The target is pilin from Vibrionaceae.

Target sequence: MNEWKKGLVLFSAMLSPLAMADWQVDVNFEIDRAGKHQRAQSSVSLIPGEETILFENSQQHGVLIGKAELLEVTADEVKISLLIQEQCSDGKWRTIMSPVVQAGLNAPTSIECANTQRDELASLKVEITSV

Starting nanobody binder, numbered sequentially along the chain: QVQLQESGGGLVQAGGSLRLSCAASGSISRIIVMGWYRQAPGKQRELVAHSTRQGDTGYADSVKGRFTISRDNAKNTVYLQMNSLKPEDTAVYYCNADDSRGFRPPDSYWGQGTQVTVSS

Folding the sequences together gives this model.
């Protein structure tokens, strides 16, 4: 299954290089709470079926972590699971948002989440591109 | 399971220095954050300093410029250099490590704590 099969698969019009590790996600996360604004931004490569850390940012009194997993890939669309978590000042972790997004390539998607109990509004912008 | 062992606490005069160490051992998978928290009697536990795997650091305002966190990834060890100590720094200091894998909250591990007492 060496040069013959790889070469044949690579030249197939139906099997684009979408199955290779050449997907990129651009993520912009923002959260406003009690008049304070925090951001995290990332651009990383994704491998379908693999958890990838998007960012691990030190924020004011804790850490903000984003994770992604590319669940499904077709020629036109992707399905991506995202997880945004924060470590609070007491050291406990909570999930800010955990959306599953189905989007076209090169099509930015925006998700907003409000938590009125914490007086916070979170925004996540995601765009997936093939390289 | 991950176990954390702190060392370096003690009694020191105001203006003095201490260096805390914390080594992680056990079933380590992916420690994303290591840090130091402190708790004085009757107070809530508060962040002192933390460090990500990539070396981003954060500090409580009350310790900026006086405390420095550092990490030795090869030894899974975090350090806290505490300079210009004040009586208000008196607390039990806890090491924290957060191990993250999968789409779930990180697993948080805590040391037993080490007492730091700053006398005037």
């Amino acid at each position: 299954m060496n040069e013959w099969k790889k070469g044949l698969v690579l030249f197939s019009a139906m099997l684009s290089p979408l199955a290779m590790a050449d997907w990129q996600v651009d993520v912009n996360f923002e959260i406003d709470r009690a008049g304070k604004h925090q951001r995290a931004q990332s651009s990383v490569s994704l491998i379908p079926g693999e958890e990838t850390i998007l960012f691990e940012n030190s924020q004011q009194h804790g850490v903000l972590i984003g994770k992604a997993e590319l669940l499904e890939v077709t020629a036109d669309e992707v399905k991506i699971s995202l997880l945004i978590q924060e470590q609070c000042s007491d050291g406990k972790w909570r999930t800010i948002m955990s959306p599953v997004v189905q989007a076209g390539l090169n099509a930015p998607t925006s998700i907003e989440c409000a938590n009125t109990q914490r007086d916070e509004l979170a925004s996540l912008k995601v765009e997936i591109t093939s390289v | 399971q991950v176990q954390l062992q702190e060392s370096g606490g003690g009694l020191v005069q105001a203006g003095g220095s201490l260096r805390l160490s914390c080594a992680a051992s056990g079933s380590i998978s992916r420690i994303i954050v290591m840090g130091w928290y402190r708790q004085a009697p009757g107070k809530q536990r508060e962040l002192v300093a933390h460090s990500t795997r990539q070396g981003d650091t954060g500090y409580a305002d009350s310790v900026k410029g006086r405390f420095t966190i550092s990490r030795d990834n090869a030894k899974n060890t975090v350090y806290l250099q505490m300079n210009s100590l004040k009586p208000e720094d008196t607390a039990v200091y806890y090491c924290n490590a957060d191990d993250s894998r999968g789409f779930r909250p990180p697993d948080s591990y805590w040391g037993q704590g080490t007492q730091v007492t700053v006398s005037s």

All structures and binding effects here are computed predictions, not measurements.

## Step 1: Position 104

The binder's Arg104, in CDR3, hydrogen-bonds through its backbone to target Gln85. How would binding shift with lysine in place of Arg104?

Prediction: It would probably not shift. Lysine only grazes target Lys67, Leu83 and Gln85, suggesting that arginine contributes little. The starting sequence remains the working design.

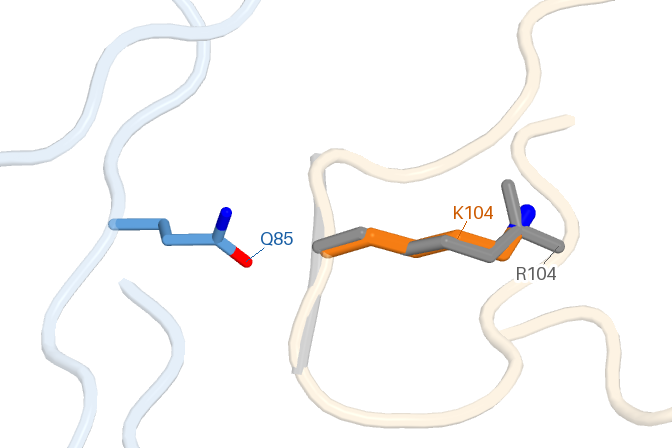
Lysine in place of Arg104 near Gln85, with the old side chain gray, the new one orange and target residues blue. Throughout, dashed lines are the polar contacts of just the one model drawn; only those that persist from model to model count as bonds in the text.

## Step 2: Position 30

In CDR1, Arg30 forms a salt bridge with target Glu51 and rests against Ile53, close to the like-charged Lys67. Would leucine in place of Arg30 make the binder better?

Prediction: Probably not; it looks unchanged, and is set aside. Leucine just brushes target Ile53. Losing the salt bridge may be offset by relieving repulsion.

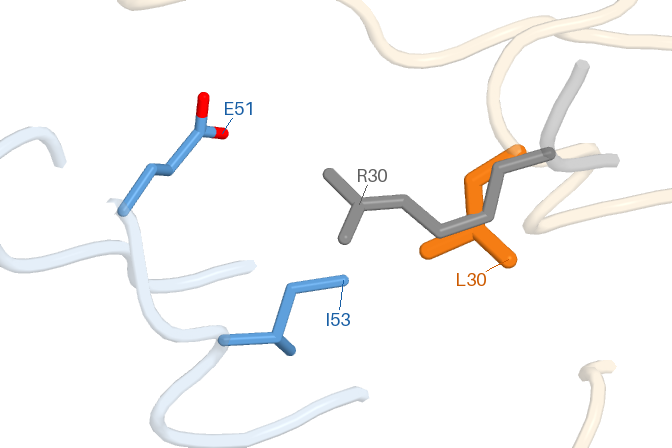
Leucine in place of Arg30, with target Glu51 and Ile53.

## Step 3: Positions 56, 103 and 104

Asp56 in CDR2 skims target residues 56–58. In CDR3, Phe103 lies against a target patch of Glu51, Lys67, Ala68, Glu69, Ser81, Leu82 and Leu83, and Arg104 bonds to target Gln85. Do glutamine in place of Asp56, methionine in place of Phe103 and glycine in place of Arg104 improve binding?

Prediction: Yes, and this becomes the working design. Gln56 hydrogen-bonds to the backbone of target Ser58, Met103 covers the same patch, and Gly104 adds a backbone bond to target Lys67. The added bonds may help, but no single mutation can be credited.

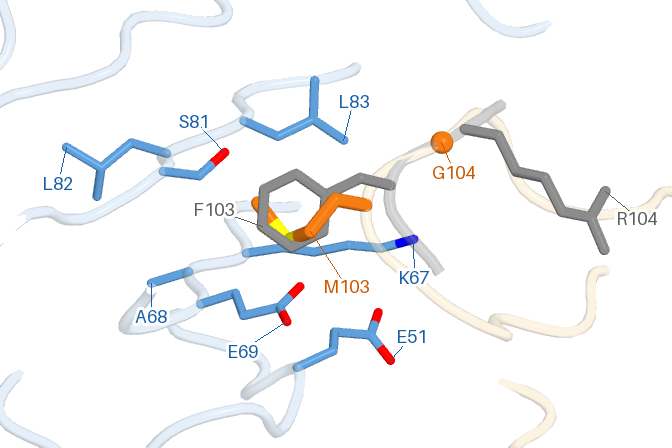
Methionine in place of Phe103 and glycine in place of Arg104, with target Glu51, Lys67, Glu69 and Leu83.

## Step 4: Positions 102 and 104

Both CDR3 glycines make backbone hydrogen bonds, Gly102 to target Glu51 and Lys67, Gly104 to target Lys67 and Gln85. With asparagine in place of Gly102 and arginine in place of Gly104, should the variant bind worse than the working design?

Prediction: No, about the same, and it is not kept. Both positions still bond to target Lys67, though the other bonds go. Glycine seems dispensable here.

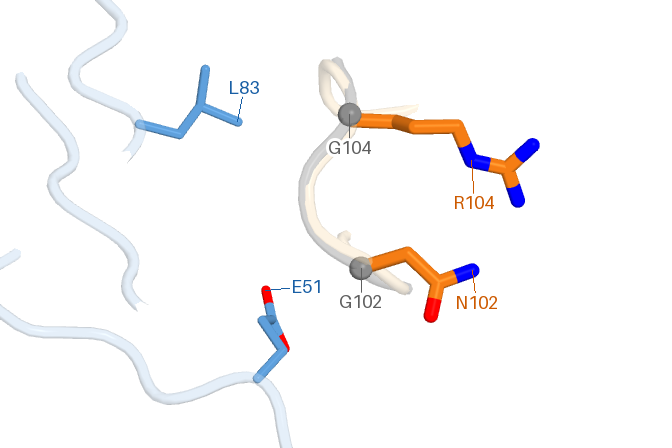
Asparagine in place of Gly102 and arginine in place of Gly104, with target Glu51 and Leu83.

## Step 5: Position 103

Met103 covers the target patch around Ala68 and Leu82. Is lysine in place of Met103 affinity-enhancing, affinity-reducing or affinity-neutral?

Prediction: Affinity-reducing, so methionine stays. Lysine forms a salt bridge with target Glu69 but gives up the packing, and the binder's Gly104 loses its bond to target Lys67. A charge pair apparently cannot replace broad nonpolar contact.

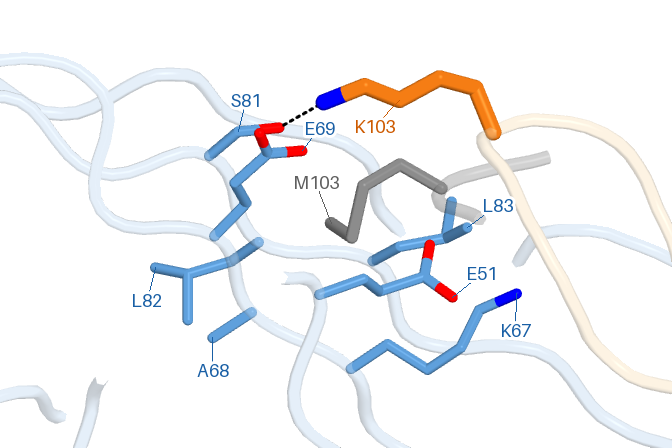
Lysine in place of Met103, with target Ala68, Glu69, Leu82 and their neighbors.

## Step 6: Positions 52 and 104

Thr52 in CDR2 sits against target Glu56 and Val63, while Gly104 bonds to target Lys67 and Gln85. How would binding shift with methionine in place of Thr52 and histidine in place of Gly104?

Prediction: It would probably stay level, so the working design stands. Both new residues keep the old contacts, and gains elsewhere may balance losses.

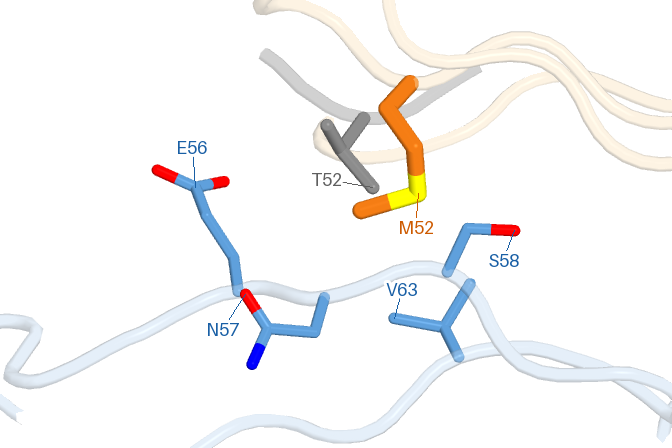
Methionine in place of Thr52, with target Glu56, Asn57, Ser58 and Val63.

## Step 7: Positions 52 and 57

Thr52 touches target Glu56 and Val63, and the backbone of Thr57, also in CDR2, bonds to target Ser58. Would arginine in place of Thr52 and serine in place of Thr57 make the binder better?

Prediction: Probably not; it looks far worse and is dropped. No reliable binding arrangement emerges. Charged arginine may suit target Val63 poorly, but that is a guess.

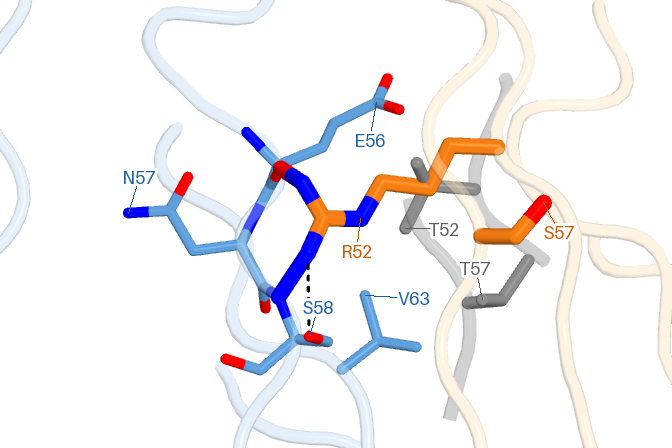
Arginine in place of Thr52 and serine in place of Thr57, with target Glu56, Ser58 and Val63.

## Step 8: Position 100

Ser100 in CDR3 hydrogen-bonds to target Glu51 and Lys67. Does aspartate in place of Ser100 improve binding?

Prediction: Yes, and it joins the working design. Aspartate forms a salt bridge with target Lys67, which seems to outweigh having the negative Glu51 nearby.

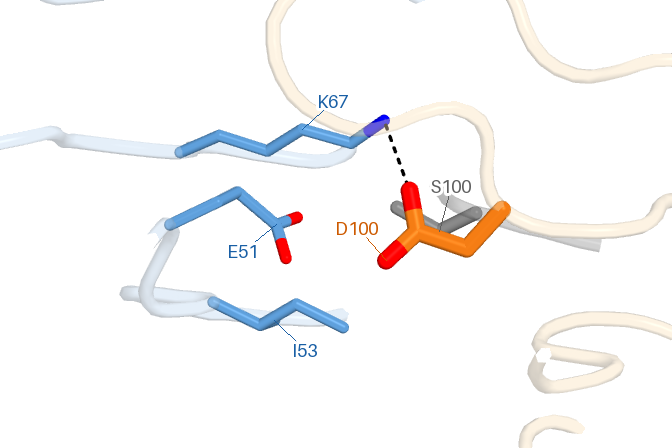
Aspartate in place of Ser100, with target Glu51, Ile53 and Lys67.

## Step 9: Positions 53, 102 and 105

Arg53 in CDR2 and Gly102 make backbone bonds to target Glu56 and Lys67 respectively, while Pro105 in CDR3 grazes target Gln85. With lysine in place of Arg53, asparagine in place of Gly102 and glycine in place of Pro105, should the variant bind worse?

Prediction: Yes, much worse, and it is discarded. Its placement on the target is uncertain, so contacts offer no explanation. Glycine may loosen CDR3, though its effect is not isolated.

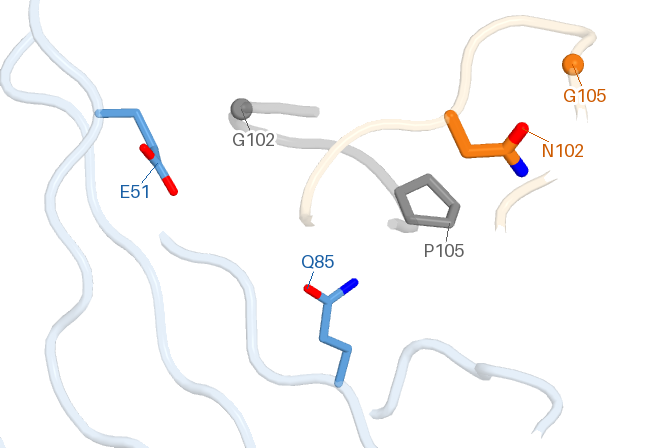
Asparagine in place of Gly102 and glycine in place of Pro105, overlaid on the earlier design's pose, with target Glu51 and Gln85.

## Step 10: Positions 30 and 50

Arg30 contacts target Glu51 and Ile53. His50 in CDR2 hydrogen-bonds to target Ser58 and the Gln59 backbone, and rests on Gly62 and Val63. How would you categorize isoleucine in place of Arg30 with lysine in place of His50: affinity-enhancing, reducing or neutral?

Prediction: Strongly affinity-reducing, so neither is kept. Ile30 makes no lasting contact, Lys50 turns to target Gln87 and Cys88, and neighboring backbone bonds to target Ser58 vanish. Since leucine was tolerated at 30, losing His50 is the likelier cause.

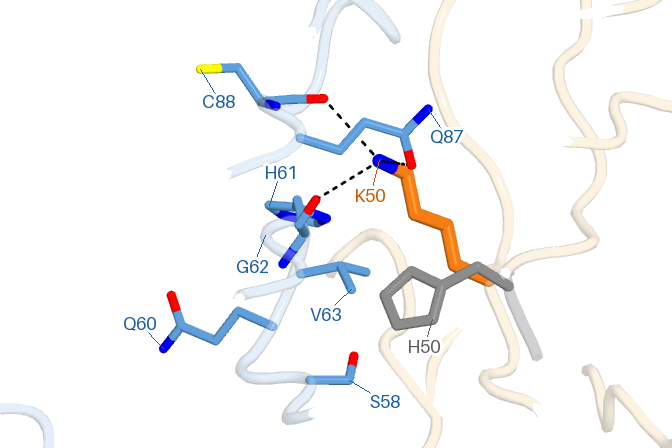
Lysine in place of His50, with target Ser58, Val63, Gln87 and Cys88.

## Step 11: Positions 32, 50 and 52

Ile32 in CDR1 lies against target Ile65 and Trp93, while His50 and Thr52 both touch target Val63. How would binding shift with serine in place of Ile32, serine in place of His50 and tyrosine in place of Thr52?

Prediction: It would likely weaken sharply, so the working design stands. The model finds no convincing fit. The small serines may remove packing and tyrosine may crowd the site, but these effects cannot be separated.

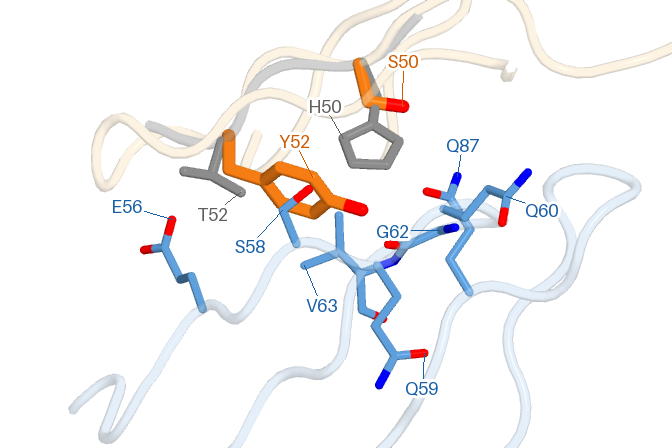
Serine in place of His50 and tyrosine in place of Thr52, overlaid on the earlier design's pose, with target Glu56, Ser58 and Val63.

## Step 12: Position 105

Pro105 only brushes target Gln85. Would arginine in place of Pro105 make the binder better?

Prediction: Probably not; it looks unchanged, and proline stays. Arginine reaches target Trp93 without evident benefit, suggesting a peripheral position.

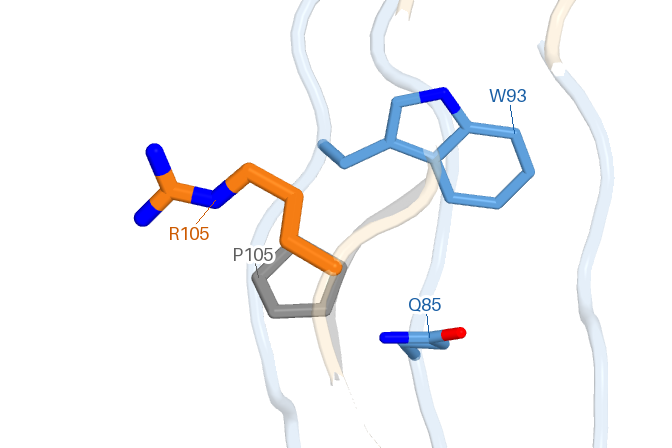
Arginine in place of Pro105, with target Gln85 and Trp93.

## Step 13: Positions 53 and 57

Arg53 and Thr57 make backbone bonds to target Glu56 and Ser58 respectively. Does asparagine in place of both Arg53 and Thr57 improve binding?

Prediction: No, it is roughly neutral and is not adopted. Both bonds survive, probably because backbone contacts depend little on the side chain.

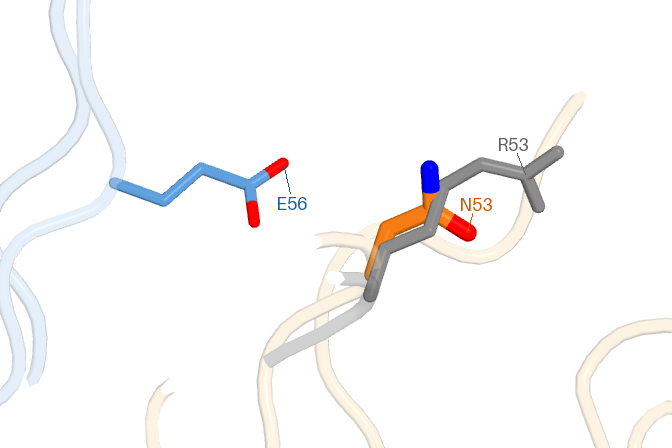
Asparagine in place of Arg53, with target Glu56.

## Step 14: Positions 50, 100 and 105

His50 holds target Ser58, Gln59, Gly62 and Val63, Asp100 pairs with target Lys67, and Pro105 skims target Gln85. With glutamine in place of His50, serine in place of Asp100 and leucine in place of Pro105, should the variant bind worse?

Prediction: Yes, far worse, and it is dropped. Gln50 keeps similar partners and Leu105 meets target Trp93 and Arg94, but Ser100 trades the salt bridge for a hydrogen bond. The binder's Thr52 and Thr57 also lose contacts. Undoing step 8 probably explains part of the decline.

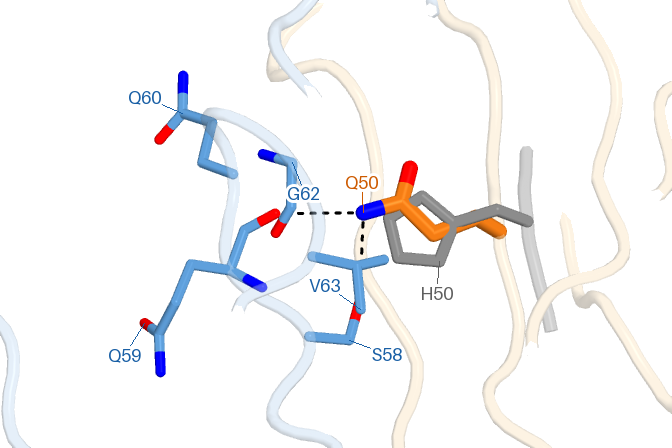
Glutamine in place of His50, with target Ser58, Gln59, Gly62 and Val63.

## Step 15: Positions 32, 54 and 108

Ile32 touches target Ile65 and Trp93. Gln54 in CDR2 grazes target Glu56, and Ser108 in CDR3 grazes target Gly91 and Trp93. Taken together, are leucine in place of Ile32, threonine in place of Gln54 and threonine in place of Ser108 affinity-enhancing, reducing or neutral?

Prediction: Affinity-enhancing, and all enter the working design. Leu32 keeps target Ile65 but leaves Trp93, and both threonines remain marginal. The contacts do not readily explain the gain.

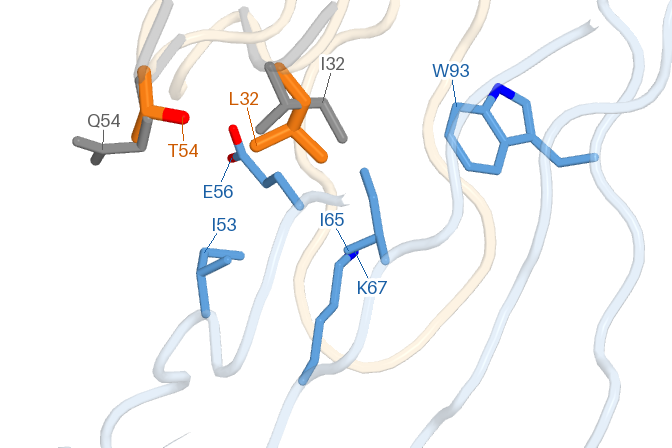
Leucine in place of Ile32 and threonine in place of Gln54, with target Ile53, Glu56, Ile65 and Trp93.

## Step 16: Positions 53 and 106

Arg53 now meets target Glu56 through packing, a salt bridge and a backbone bond. Pro106 in CDR3 rests on target Trp93. How would binding shift with serine in place of Arg53 and leucine in place of Pro106?

Prediction: It would probably strengthen, and both carry forward. Ser53 bonds to target Glu56 through backbone and side chain, the binder's Leu32 now touches Glu56 too, and Leu106 stays on target Trp93. A closer fit at either site could be responsible.

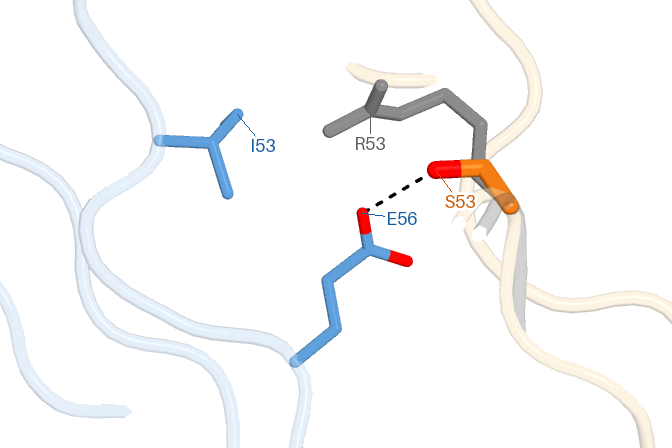
Serine in place of Arg53, with target Ile53 and Glu56.

## Step 17: Positions 56 and 103

Gln56 bonds to the backbone of target Glu56 and Ser58, and Met103 covers the target's Ala68 patch. Would leucine in place of Gln56 and asparagine in place of Met103 make the binder better?

Prediction: Probably not; it looks much worse and is discarded. The binder shifts, both new residues hardly reach the target, and Arg30 loses its salt bridge. Leucine's side chain cannot hydrogen-bond, and asparagine is probably too short and polar for the patch.

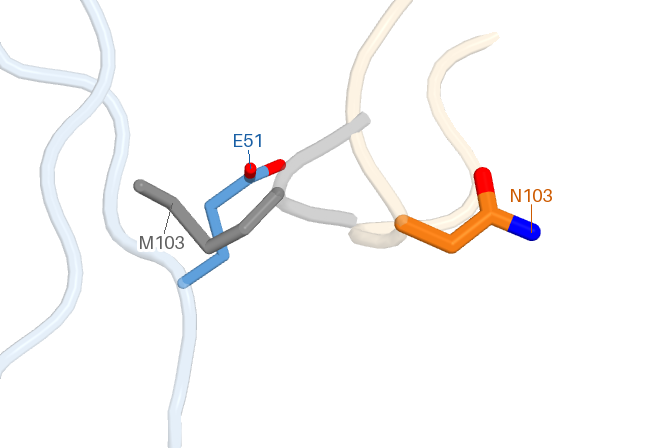
Asparagine in place of Met103, with the old binder overlaid on the new pose, near target Glu51.

## Step 18: Positions 32 and 103

Leu32 nestles against target Ile53, Glu56 and Ile65, and Met103 occupies its patch. Do tyrosine in place of Leu32 and phenylalanine in place of Met103 improve binding?

Prediction: No, they make it far worse, and neither is kept. Tyr32 adds a bond to target Glu51 and Phe103 covers the patch, but the binder's Asp98 loses its bonds to target Gln87 and Trp93. Phenylalanine fitted in the starting design, so tyrosine's bulk is a suspect, though untested alone.

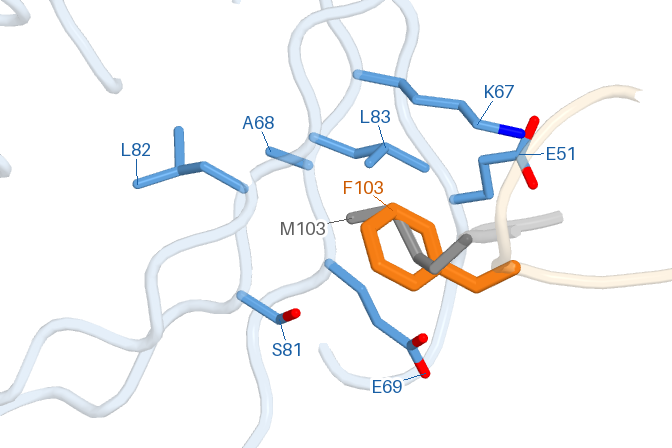
Phenylalanine in place of Met103, with target Lys67, Ala68, Glu69, Leu82 and Leu83.

## What this target wants

The best design combines steps 3, 8, 15 and 16, and is predicted to bind far better than the start, with a confidently modelled interface.

Final sequence: QVQLQESGGGLVQAGGSLRLSCAASGSISRILVMGWYRQAPGKQRELVAHSTSTGQTGYADSVKGRFTISRDNAKNTVYLQMNSLKPEDTAVYYCNADDDRGMGPLDTYWGQGTQVTVSS

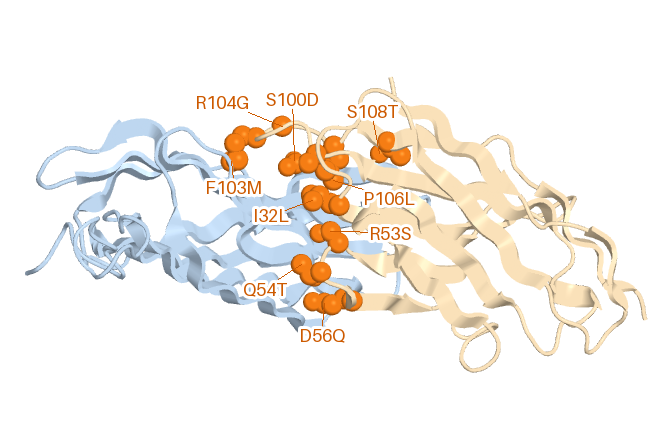
The final complex, with the target pale blue, the binder pale orange and side chains that differ from the start as orange spheres.

In CDR3, the predictions favor a sizeable nonpolar residue such as methionine at 103 for the target's Ala68 patch, and aspartate at 100 facing target Lys67. Asp98 bonds to target Gln87 and Trp93, and Leu106 rests on that tryptophan. Positions 102 and 104 work through their backbones and tolerate some variety.

In CDR2, they favor keeping His50 and a modest, uncharged residue at 52 against target Val63, with polar Ser53 and Gln56 bonding along target residues 56–58. In CDR1, they favor an aliphatic residue at 32 against target Ile65.

The predictions argue against lysine or asparagine at 103, replacing His50, serine or tyrosine at 32, and arginine or tyrosine at 52. Apart from lysine at 103, these warnings come from combined mutations and are less certain.